# Antibody Fv variants against a probable thioredoxin from Archaeoglobus fulgidus

The target was a probable thioredoxin from Archaeoglobus fulgidus.

Target sequence: MVMMKLFTSPTCPYCPKAEKVVSKVAKEEGVLAINLPVNTDEGLKEALKFGIRGVPALVINDKYLILGVPDEGELRQLIRKLKGGEEYGAS

Starting Fv, numbered sequentially along its heavy (H:) and light (L:) chains: VH: EVQLVQSGAEVKKPGSSVKVSCKASGGNFSHMFISWVRQAPGQGLEWMGGIVPLVGTGNYAQKFQGRVTITADESTSTAYMELSSLRSEDTAVYYCARVNWETSDFDIWGQGTLVTVSS VL: NFMLTQPHSVSESPGKTVTISCTRSSGKIFRGFLYWYQQRPGSAPTTVIYRGSNRPSGVPDRFSGSIDSSSNSASLTISGLKTEDEADYYCQSDDITTKVEVFGGGTKLTVL

Co-folded model of the target and the binder:
């Protein structure tokens, strides 16, 4: 199972673009994606668990970290590999 | 607008402890990432550690493990840095600073607190 | 853990250009975790570059930042030097694995 956690904030100028990319890939690949705003208690605690101190940031399967707006093609390829059970480089 | 205001200068004897306060106004204190950075006279900036009040536990630079305690009091919106077993080389200006979640830098700094450890 | 190494001092004349280097000792330097601060005497530091090359509002465009992956270093470049640019400059990065912050040793810029 592949799960994407996208960390955002309401004032982050690049977060809407990251949300669009993640939402599109999640829909295309049939995988779970959740948005975790760091201005909420839950979002902040989860971000700090991974050492994240800035948004947007994307964590996949609690292991793979992408900072900034993900490249759509690269993200799609990573998600397909993880759906096939392949290990990808850890952050 | 967020501001960080620190307690006043202190003169301490070797072997004692100092506790510097950093009061935040504006913003959501519980969610702030507050760091402590010191600067000895004529020297560079040195990160000591930090805290997010909501979590209540901090990360410390290895150099200060066992001597520094960083805490937060949500009722007063105040972070504290306590440094024990003071030595003359701990004479420095101590700053608190906030991490900005959008830019990831230390975007807001307190005015600094001079701690002088007498020889 | 890693260190960030800066030249101790640099100097240049008004109107000229200076470049201050910041070399990471181990692990790859990454634009997303690279910041530059200006500190004038008696004052707290202020950000001039965040995330490698971005300027906060109010910082003149004559300040620029760059990364050189081959030398594992970052550079702060100040063009059109002004006397008010005379200050100490620090690079800073973080280690997300160990959750610590690292400052460079600082560079004193003198504008002659």
């Amino acid at each position: 199972m592949v799960m994407m956690k996208l960390f955002t904030s309401p004032t982050c100028p690049y977060c809407p673009k990251a949300e669009k990319v993640v939402s599109k890939v999640a829909k295309e690949e049939g995988v779970l994606a959740i948005n975790l705003p760091v201005n909420t208690d839950e979002g902040l605690k989860e971000a700090l668990k991974f050492g994240i101190r800035g948004v947007p940031a994307l964590v996949i399967n609690d292991k793979y970290l992408i900072l900034g707006v993900p490249d759509e093609g690269e993200l799609r390829q990573l998600i397909r590999k993880l759906k096939g059970g392949e290990e990808y480089g850890a952050s | 607008e967020v501001q960080l205001v620190q307690s006043g200068a202190e003169v301490k004897k070797p072997g004692s402890s100092v506790k510097v306060s950093c009061k935040a106004s504006g913003g959501n204190f519980s969610h702030m990432f507050i760091s402590w950075v010191r600067q000895a006279p004529g020297q560079g900036l040195e990160w000591m550690g930090g805290i997010v009040p909501l979590v209540g536990t901090g990360n410390y630079a290895q150099k200060f493990q066992g001597r520094v305690t960083i805490t937060a009091d949500e009722s007063t919106s105040t972070a504290y840095m306590e440094l024990s077993s003071l030595r003359s080389e701990d004479t420095a200006v101590y700053y608190c600073a906030r991490v900005n979640w959008e830019t990831s830098d230390f975007d807001i700094w307190g005015q600094g607190t001079l701690v002088t450890v007498s020889s | 853990n890693f260190m960030l190494t800066q030249p101790h001092s640099v100097s240049e004349s008004p109107g000229k250009t200076v470049t201050i280097s910041c070399t990471r000792s181990s692990g790859k330097i990454f634009r997303g975790f690279l910041y530059w601060y200006q500190q004038r005497p008696g004052s707290a530091p202020t950000t001039v570059i965040y995330r490698g090359s971005n300027r906060p509002s109010g910082v003149p465009d004559r300040f620029s930042g760059s990364i050189d992956s081959s030398s594992n270093s970052a550079s702060l470049t100040i063009s059109g030097l002004k006397t008010e640019d005379e200050a100490d400059y620090y690079c800073q990065s973080d280690d997300i694995t160990t959750k610590v912050e690292v400052f460079g040793g600082g560079t004193k810029l003198t504008v002659l």

All structures and binding outcomes here were computed predictions, not measurements.

## Heavy-chain loops at the target's helix

The first trial changed H:Leu54 to Asp in CDR-H2, where the leucine lay against the target's helical residues Asp41, Leu44 and Lys45 (target residues carry no prefix). The mutation was predicted to weaken binding. The aspartate gave up that packing and sat near Asp41, which also lost its hydrogen bond to H:His31. Charge repulsion probably compounded the loss of nonpolar contact.

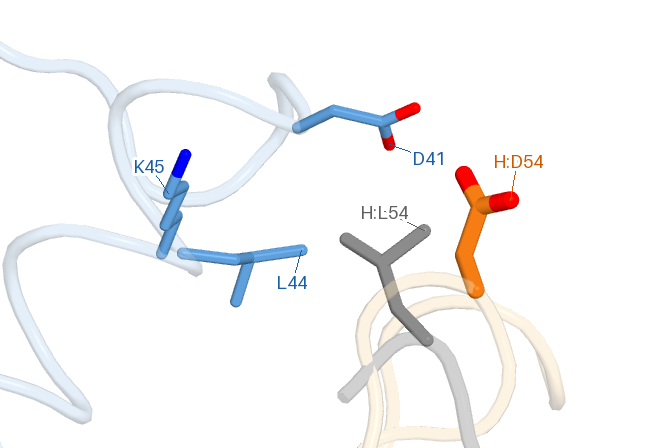
H:Leu54 to Asp beside Asp41, Leu44 and Lys45, with the old side chain gray, the new one orange and target residues blue. In every panel, a dashed line is a polar contact in that particular model; the discussion ignores those that don't recur across predictions.

Next came H:Ser30 to Trp in CDR-H1, replacing a serine with no lasting target contact. Expected affinity was essentially unchanged, so the starting design remained the baseline. The tryptophan donated a hydrogen bond to Asp41, but its ring found no steady packing, perhaps explaining the lack of benefit.

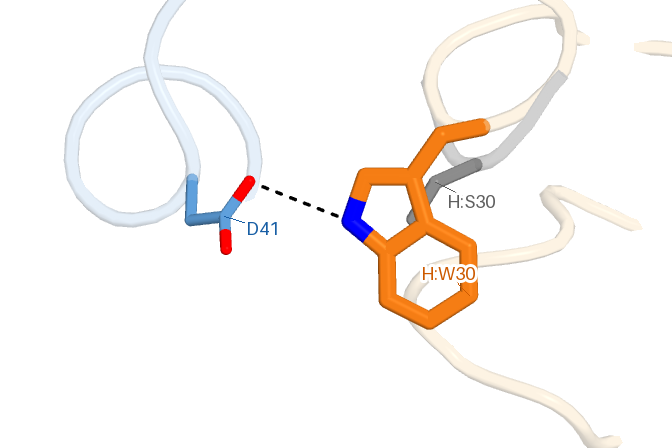
H:Ser30 to Trp near the target's Asp41.

## CDR-L3 and CDR-H3 around Gly51 and Arg53

H:Phe33 to Val was paired with L:Lys99 to Thr. The phenylalanine had rested on Leu48, and the lysine on Gly51. The result was a predicted loss. Valine made no steady contact and threonine only grazed Gly51, so shorter side chains may have loosened the fit, although neither could be blamed alone.

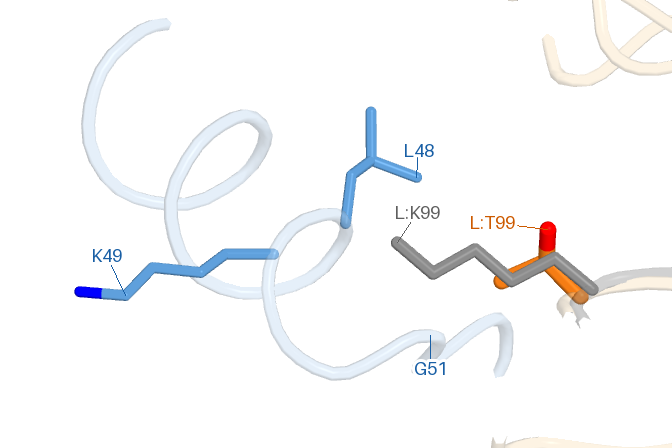
L:Lys99 to Thr with the target's Leu48, Lys49 and Gly51.

L:Asp94 to Tyr altered a CDR-L3 residue that lay against Arg53. It was expected to enhance affinity and became the baseline. The tyrosine packed against both Gly51 and Arg53 and hydrogen-bonded to the Gly51 backbone. Glycine leaves its backbone accessible, and an aromatic ring offers arginine a broad surface, which likely explained the fit.

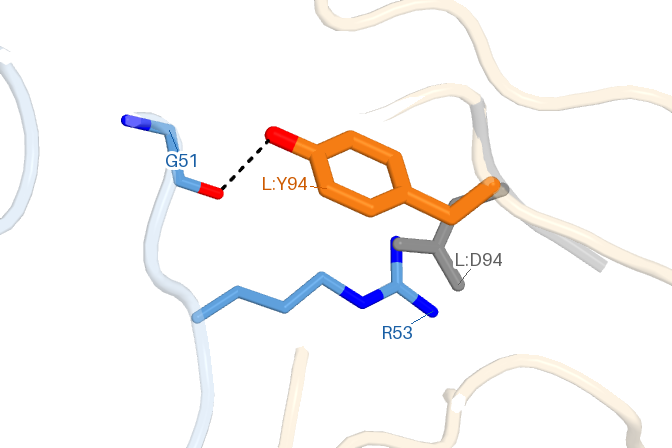
L:Asp94 to Tyr beside the target's Gly51 and Arg53.

In CDR-H3, H:Ser104 to Gly replaced a residue that touched Arg53 and shared a backbone hydrogen bond with it. Predicted binding held level. Glycine kept the bond but lost the packing, suggesting that the serine side chain contributed little.

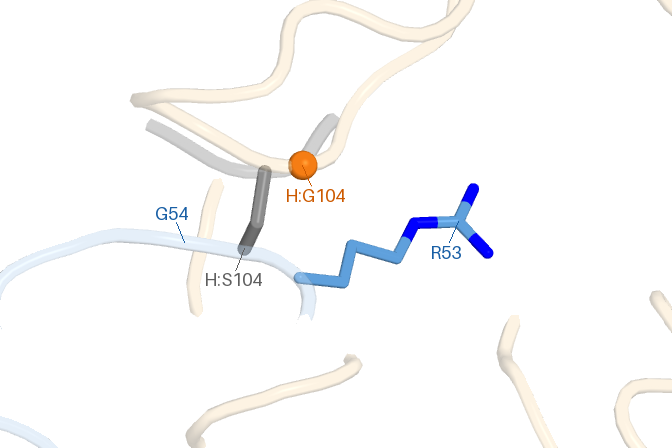
H:Ser104 to Gly with the target's Arg53 and Gly54.

## Contacts along Asn39 to Arg53

H:His31 to Tyr changed a CDR-H1 ring that nestled against Asn39, Thr40 and Leu44 and hydrogen-bonded to Asp41. No real change in affinity was predicted. Tyrosine reproduced those contacts, so either polar ring appeared to suit the site.

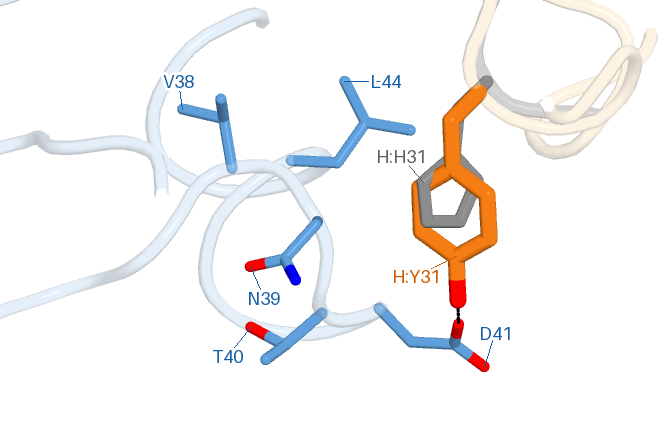
H:His31 to Tyr among the target's Asn39, Thr40, Asp41 and Leu44.

The next trial replaced the same ring through H:His31 to Arg. This was expected to reduce affinity. Yet arginine kept the packing, formed a salt bridge with Asp41 and bonded to the Asn39 backbone, so its own contacts did not explain the result. Ordering a flexible side chain may have been costly, and light-chain contacts from L:Ile96 to Leu65 and L:Lys99 to Gly51 also disappeared.

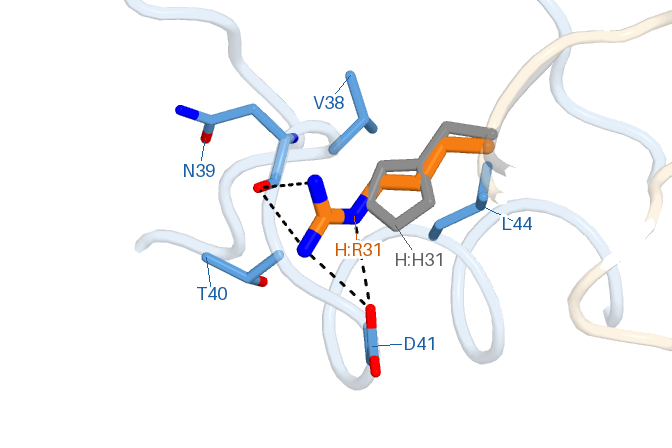
H:His31 to Arg among the target's Asn39, Thr40, Asp41 and Leu44.

H:Val52 to His exchanged a small CDR-H2 side chain that leaned on Leu48. Modelled affinity stayed about the same. Histidine still reached Leu48, and H:Val55 joined it there as H:Phe33 lost contact, so neighbouring residues seemed able to share this surface.

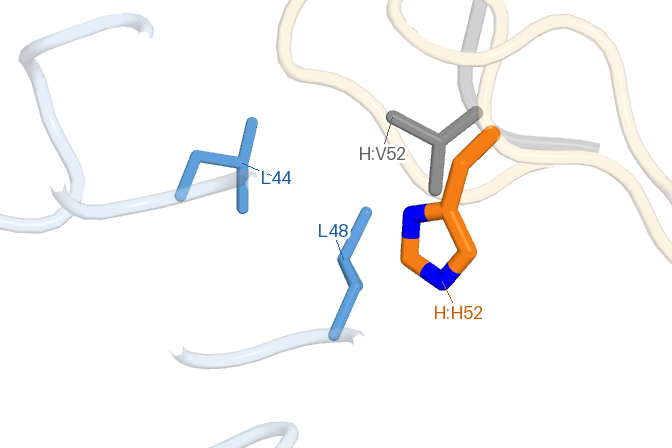
H:Val52 to His near the target's Leu44 and Leu48.

Another trial combined H:Leu54 to Pro with L:Tyr94 to Asp. In the baseline, the leucine touched Asp41 and Lys45, while the tyrosine held Gly51 and Arg53. The predicted loss was large. Proline only skimmed the helix, and H:His31 lost its hold on Thr40, Asp41 and Leu44. The aspartate formed a salt bridge with Arg53 but no longer reached Gly51. Given the earlier single mutations at these positions, both changes probably contributed.

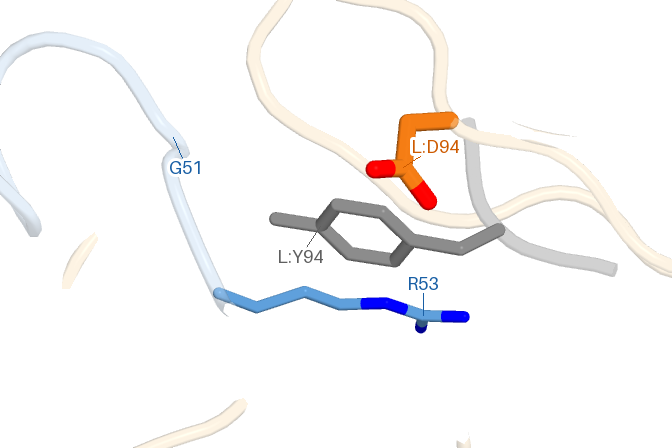
L:Tyr94 to Asp beside the target's Gly51 and Arg53.

## The light chain at the target's strand

L:Phe30 to Ile came with L:Gln92 to Asp. The phenylalanine had rested on the strand residue Leu67, while the glutamine only brushed Arg53. The pair was predicted to be neutral. Isoleucine scarcely reached Leu67 and aspartate stayed at the fringe of Arg53, suggesting that neither position bore much load.

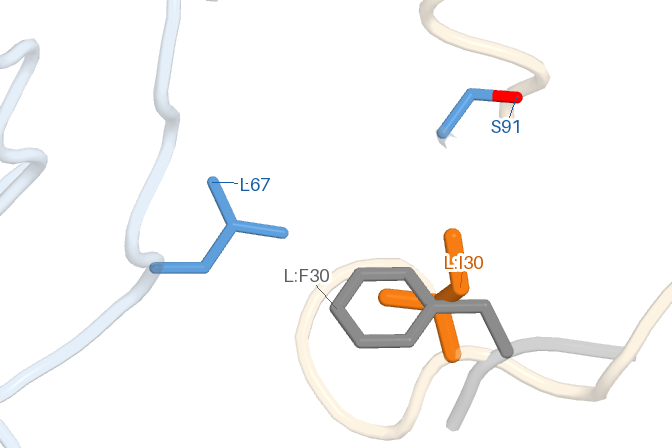
L:Phe30 to Ile with the target's Leu67 and Ser91.

L:Phe30 to Asp then put a charge in place of the same CDR-L1 ring on Leu67. Expected affinity hardly moved. The aspartate made only glancing contact, further evidence that this packing was dispensable.

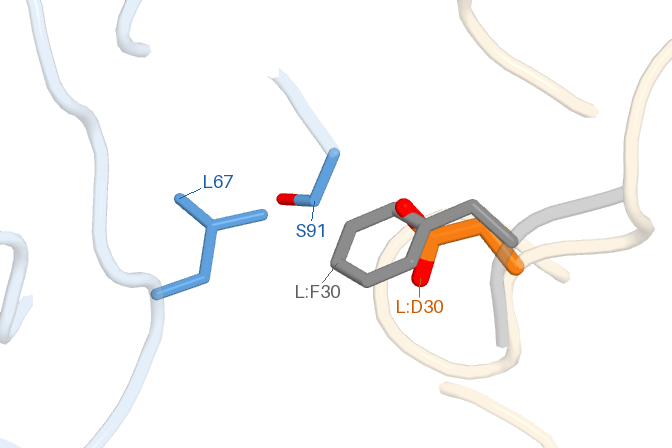
L:Phe30 to Asp with the target's Leu67 and Ser91.

L:Ile96 to Trp enlarged a CDR-L3 residue that touched Gly51 and Leu65. Neither a gain nor a loss was predicted. Tryptophan retained only Leu65, so its extra bulk apparently found nothing useful to fill.

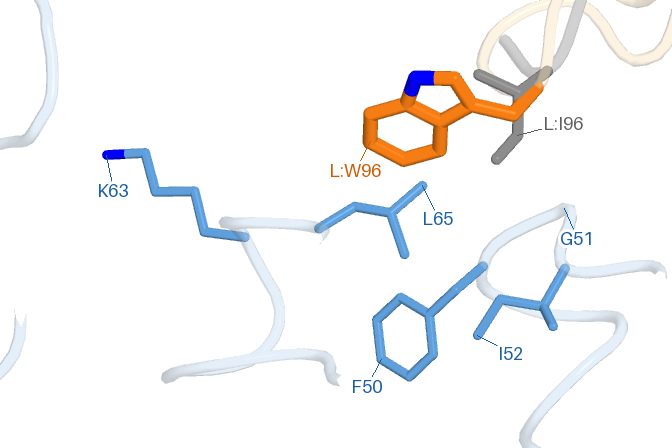
L:Ile96 to Trp near the target's Phe50, Gly51, Ile52, Lys63 and Leu65.

## The side chains surrounding Arg53

H:Val99 to Leu lengthened a CDR-H3 side chain that sat against Arg53. Predicted binding was much the same. Leucine kept that contact, while H:Trp101 gained some packing and both it and H:Phe33 lost other contacts, shifts that may have cancelled out.

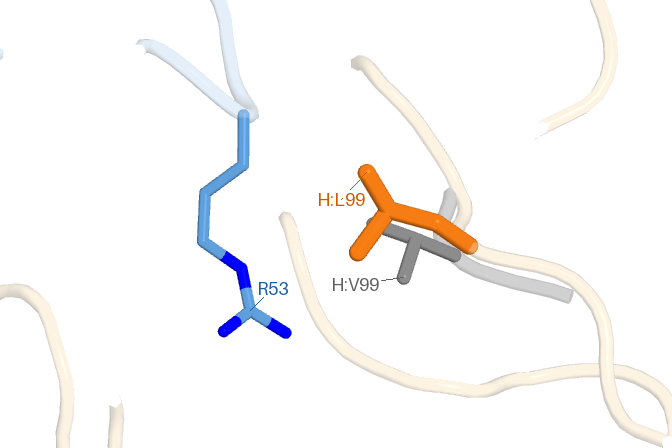
H:Val99 to Leu beside the target's Arg53.

H:His31 to Tyr and H:Val99 to Leu were then combined, changing the contacts around Asp41 and at Arg53 together. Computed affinity remained near the baseline. Each replacement kept its predecessor's partners, and the two conservative changes showed no sign of reinforcing each other.

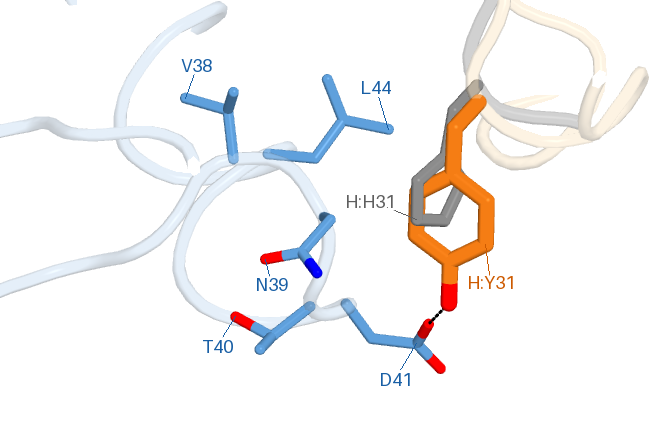
H:His31 to Tyr with the target's Val38, Asn39, Thr40, Asp41 and Leu44.

H:Phe33 to Leu removed a CDR-H1 ring that touched both Leu48 and Arg53 in the baseline. It gave a slight predicted gain and was carried forward alongside L:Tyr94. Leucine kept only the Arg53 contact and nothing new appeared elsewhere, so the contacts left this small benefit unexplained.

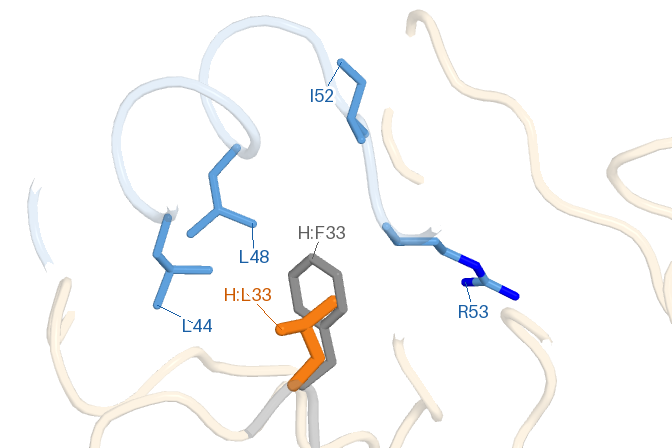
H:Phe33 to Leu among the target's Leu44, Leu48, Ile52 and Arg53.

L:Tyr35 to Glu was tested with L:Glu101 to Trp. The tyrosine had grazed Arg53, and the glutamate had formed a salt bridge with it. The prediction was essentially flat. L:Glu35 made no lasting contact, while L:Trp101 and L:Phe33 packed against Arg53 as H:Val99 and H:Ser104 let go. Aromatic contact with the arginine may have offset the lost interactions.

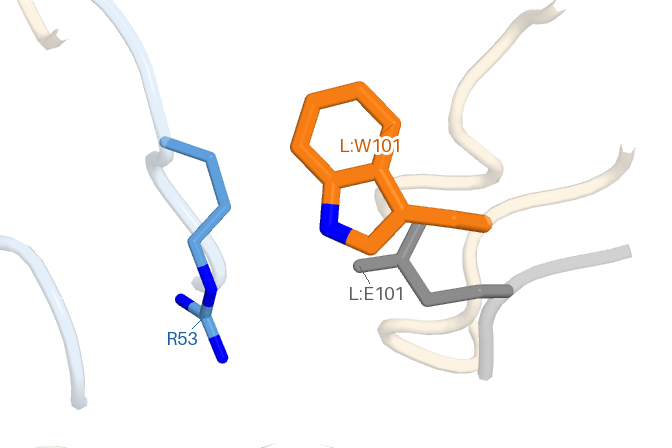
L:Glu101 to Trp beside the target's Arg53.

## CDR-H1 and CDR-H3 at the target's loops and helix

H:Ser30 to Arg was paired with H:Glu102 to Asp. The serine had no steady partner, while the glutamate hydrogen-bonded to Thr11 and touched Cys12. Together they were predicted to strengthen binding, and both entered the baseline. Arginine formed a salt bridge with Asp41, and aspartate bonded to Ser9, Thr11 and the Cys12 backbone. Charge pairing at the helix and a closer fit of the shorter acid were both plausible causes, but the trial did not separate them.

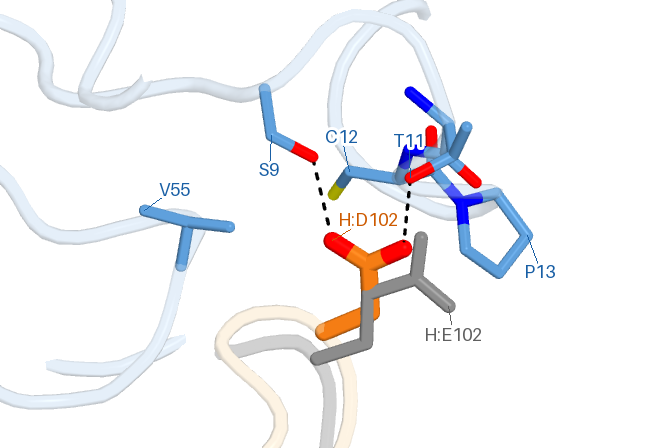
H:Glu102 to Asp with the target's Ser9, Thr11, Cys12, Pro13 and Val55.

H:His31 to Asn came with H:Val99 to Gln. The histidine had hydrogen-bonded to Asp41 and the Asn39 backbone while packing against Asn39, Thr40 and Leu44, and the valine had touched Arg53. A slight loss was predicted. Asparagine retained only Leu44 and glutamine hardly reached Arg53, though L:Tyr35 now engaged it. Thinner contact at either mutated site could have been responsible.

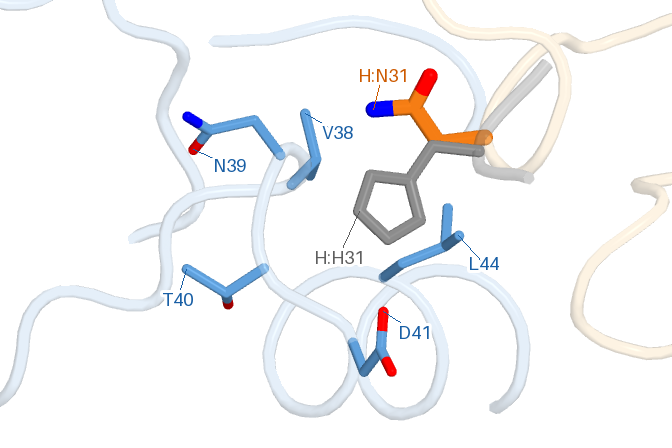
H:His31 to Asn among the target's Asn39, Thr40, Asp41 and Leu44.

H:Leu33 to Asp placed an acid where leucine had leaned on Arg53. Expected affinity was about the same, and leucine stayed. The aspartate formed no steady contact, even with the arginine. New packing of H:Trp101 on Leu48 and L:Phe33 on Arg53 may have compensated.

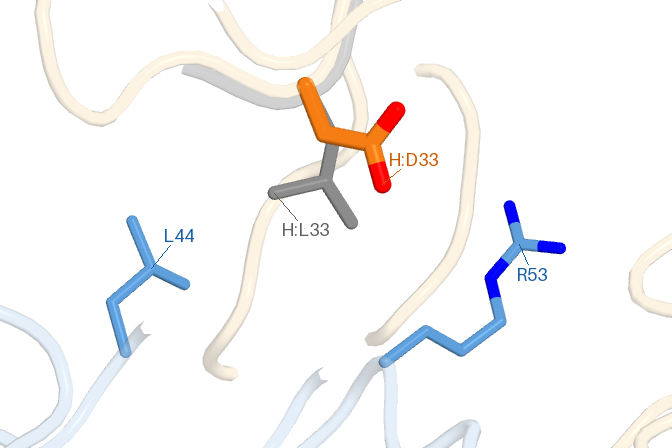
H:Leu33 to Asp near the target's Leu44 and Arg53.

## The whole interface

The best design carried L:Asp94 to Tyr, H:Phe33 to Leu, H:Ser30 to Arg and H:Glu102 to Asp. It showed a large predicted gain over the start, with a confidently modelled interface.

Final sequence: VH: EVQLVQSGAEVKKPGSSVKVSCKASGGNFRHMLISWVRQAPGQGLEWMGGIVPLVGTGNYAQKFQGRVTITADESTSTAYMELSSLRSEDTAVYYCARVNWDTSDFDIWGQGTLVTVSS VL: NFMLTQPHSVSESPGKTVTISCTRSSGKIFRGFLYWYQQRPGSAPTTVIYRGSNRPSGVPDRFSGSIDSSSNSASLTISGLKTEDEADYYCQSYDITTKVEVFGGGTKLTVL

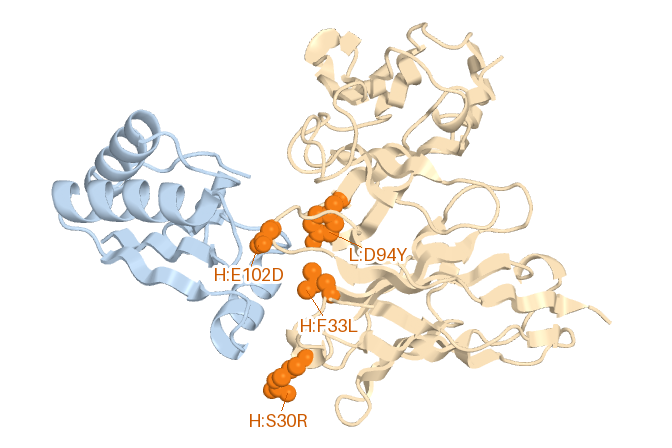
The final complex, with the target pale blue, the binder pale orange and side chains that differ from the start as orange spheres.

At the target's Gly51 to Val55 loop, the predictions favored tyrosine at L:94, which both packed against Arg53 and bonded to the Gly51 backbone. H:Trp101 spanned this loop and the helix and bonded backbone to backbone with Val55. It looked like the central anchor, although it was never mutated.

Along the helix, the predictions favored a nonpolar leucine at H:54 and a hydrogen-bonding ring, histidine or tyrosine, at H:31. They also favored, as a pair, arginine at H:30 facing Asp41 and a short acid at H:102 facing Ser9, Thr11 and Cys12. Leucine had a small edge over phenylalanine at H:33, while the substitutions at H:52, H:104, L:30 and L:96 made little difference.

The changes to avoid, on these predictions, were aspartate at H:54 or L:94, arginine at H:31 and probably proline at H:54. Valine at H:33 with threonine at L:99 was also disfavored, as was, mildly, asparagine at H:31 with glutamine at H:99. A salt bridge alone was a poor guide, since at both H:31 and L:94 a ring that packed and hydrogen-bonded was predicted to bind better than the complementary charge.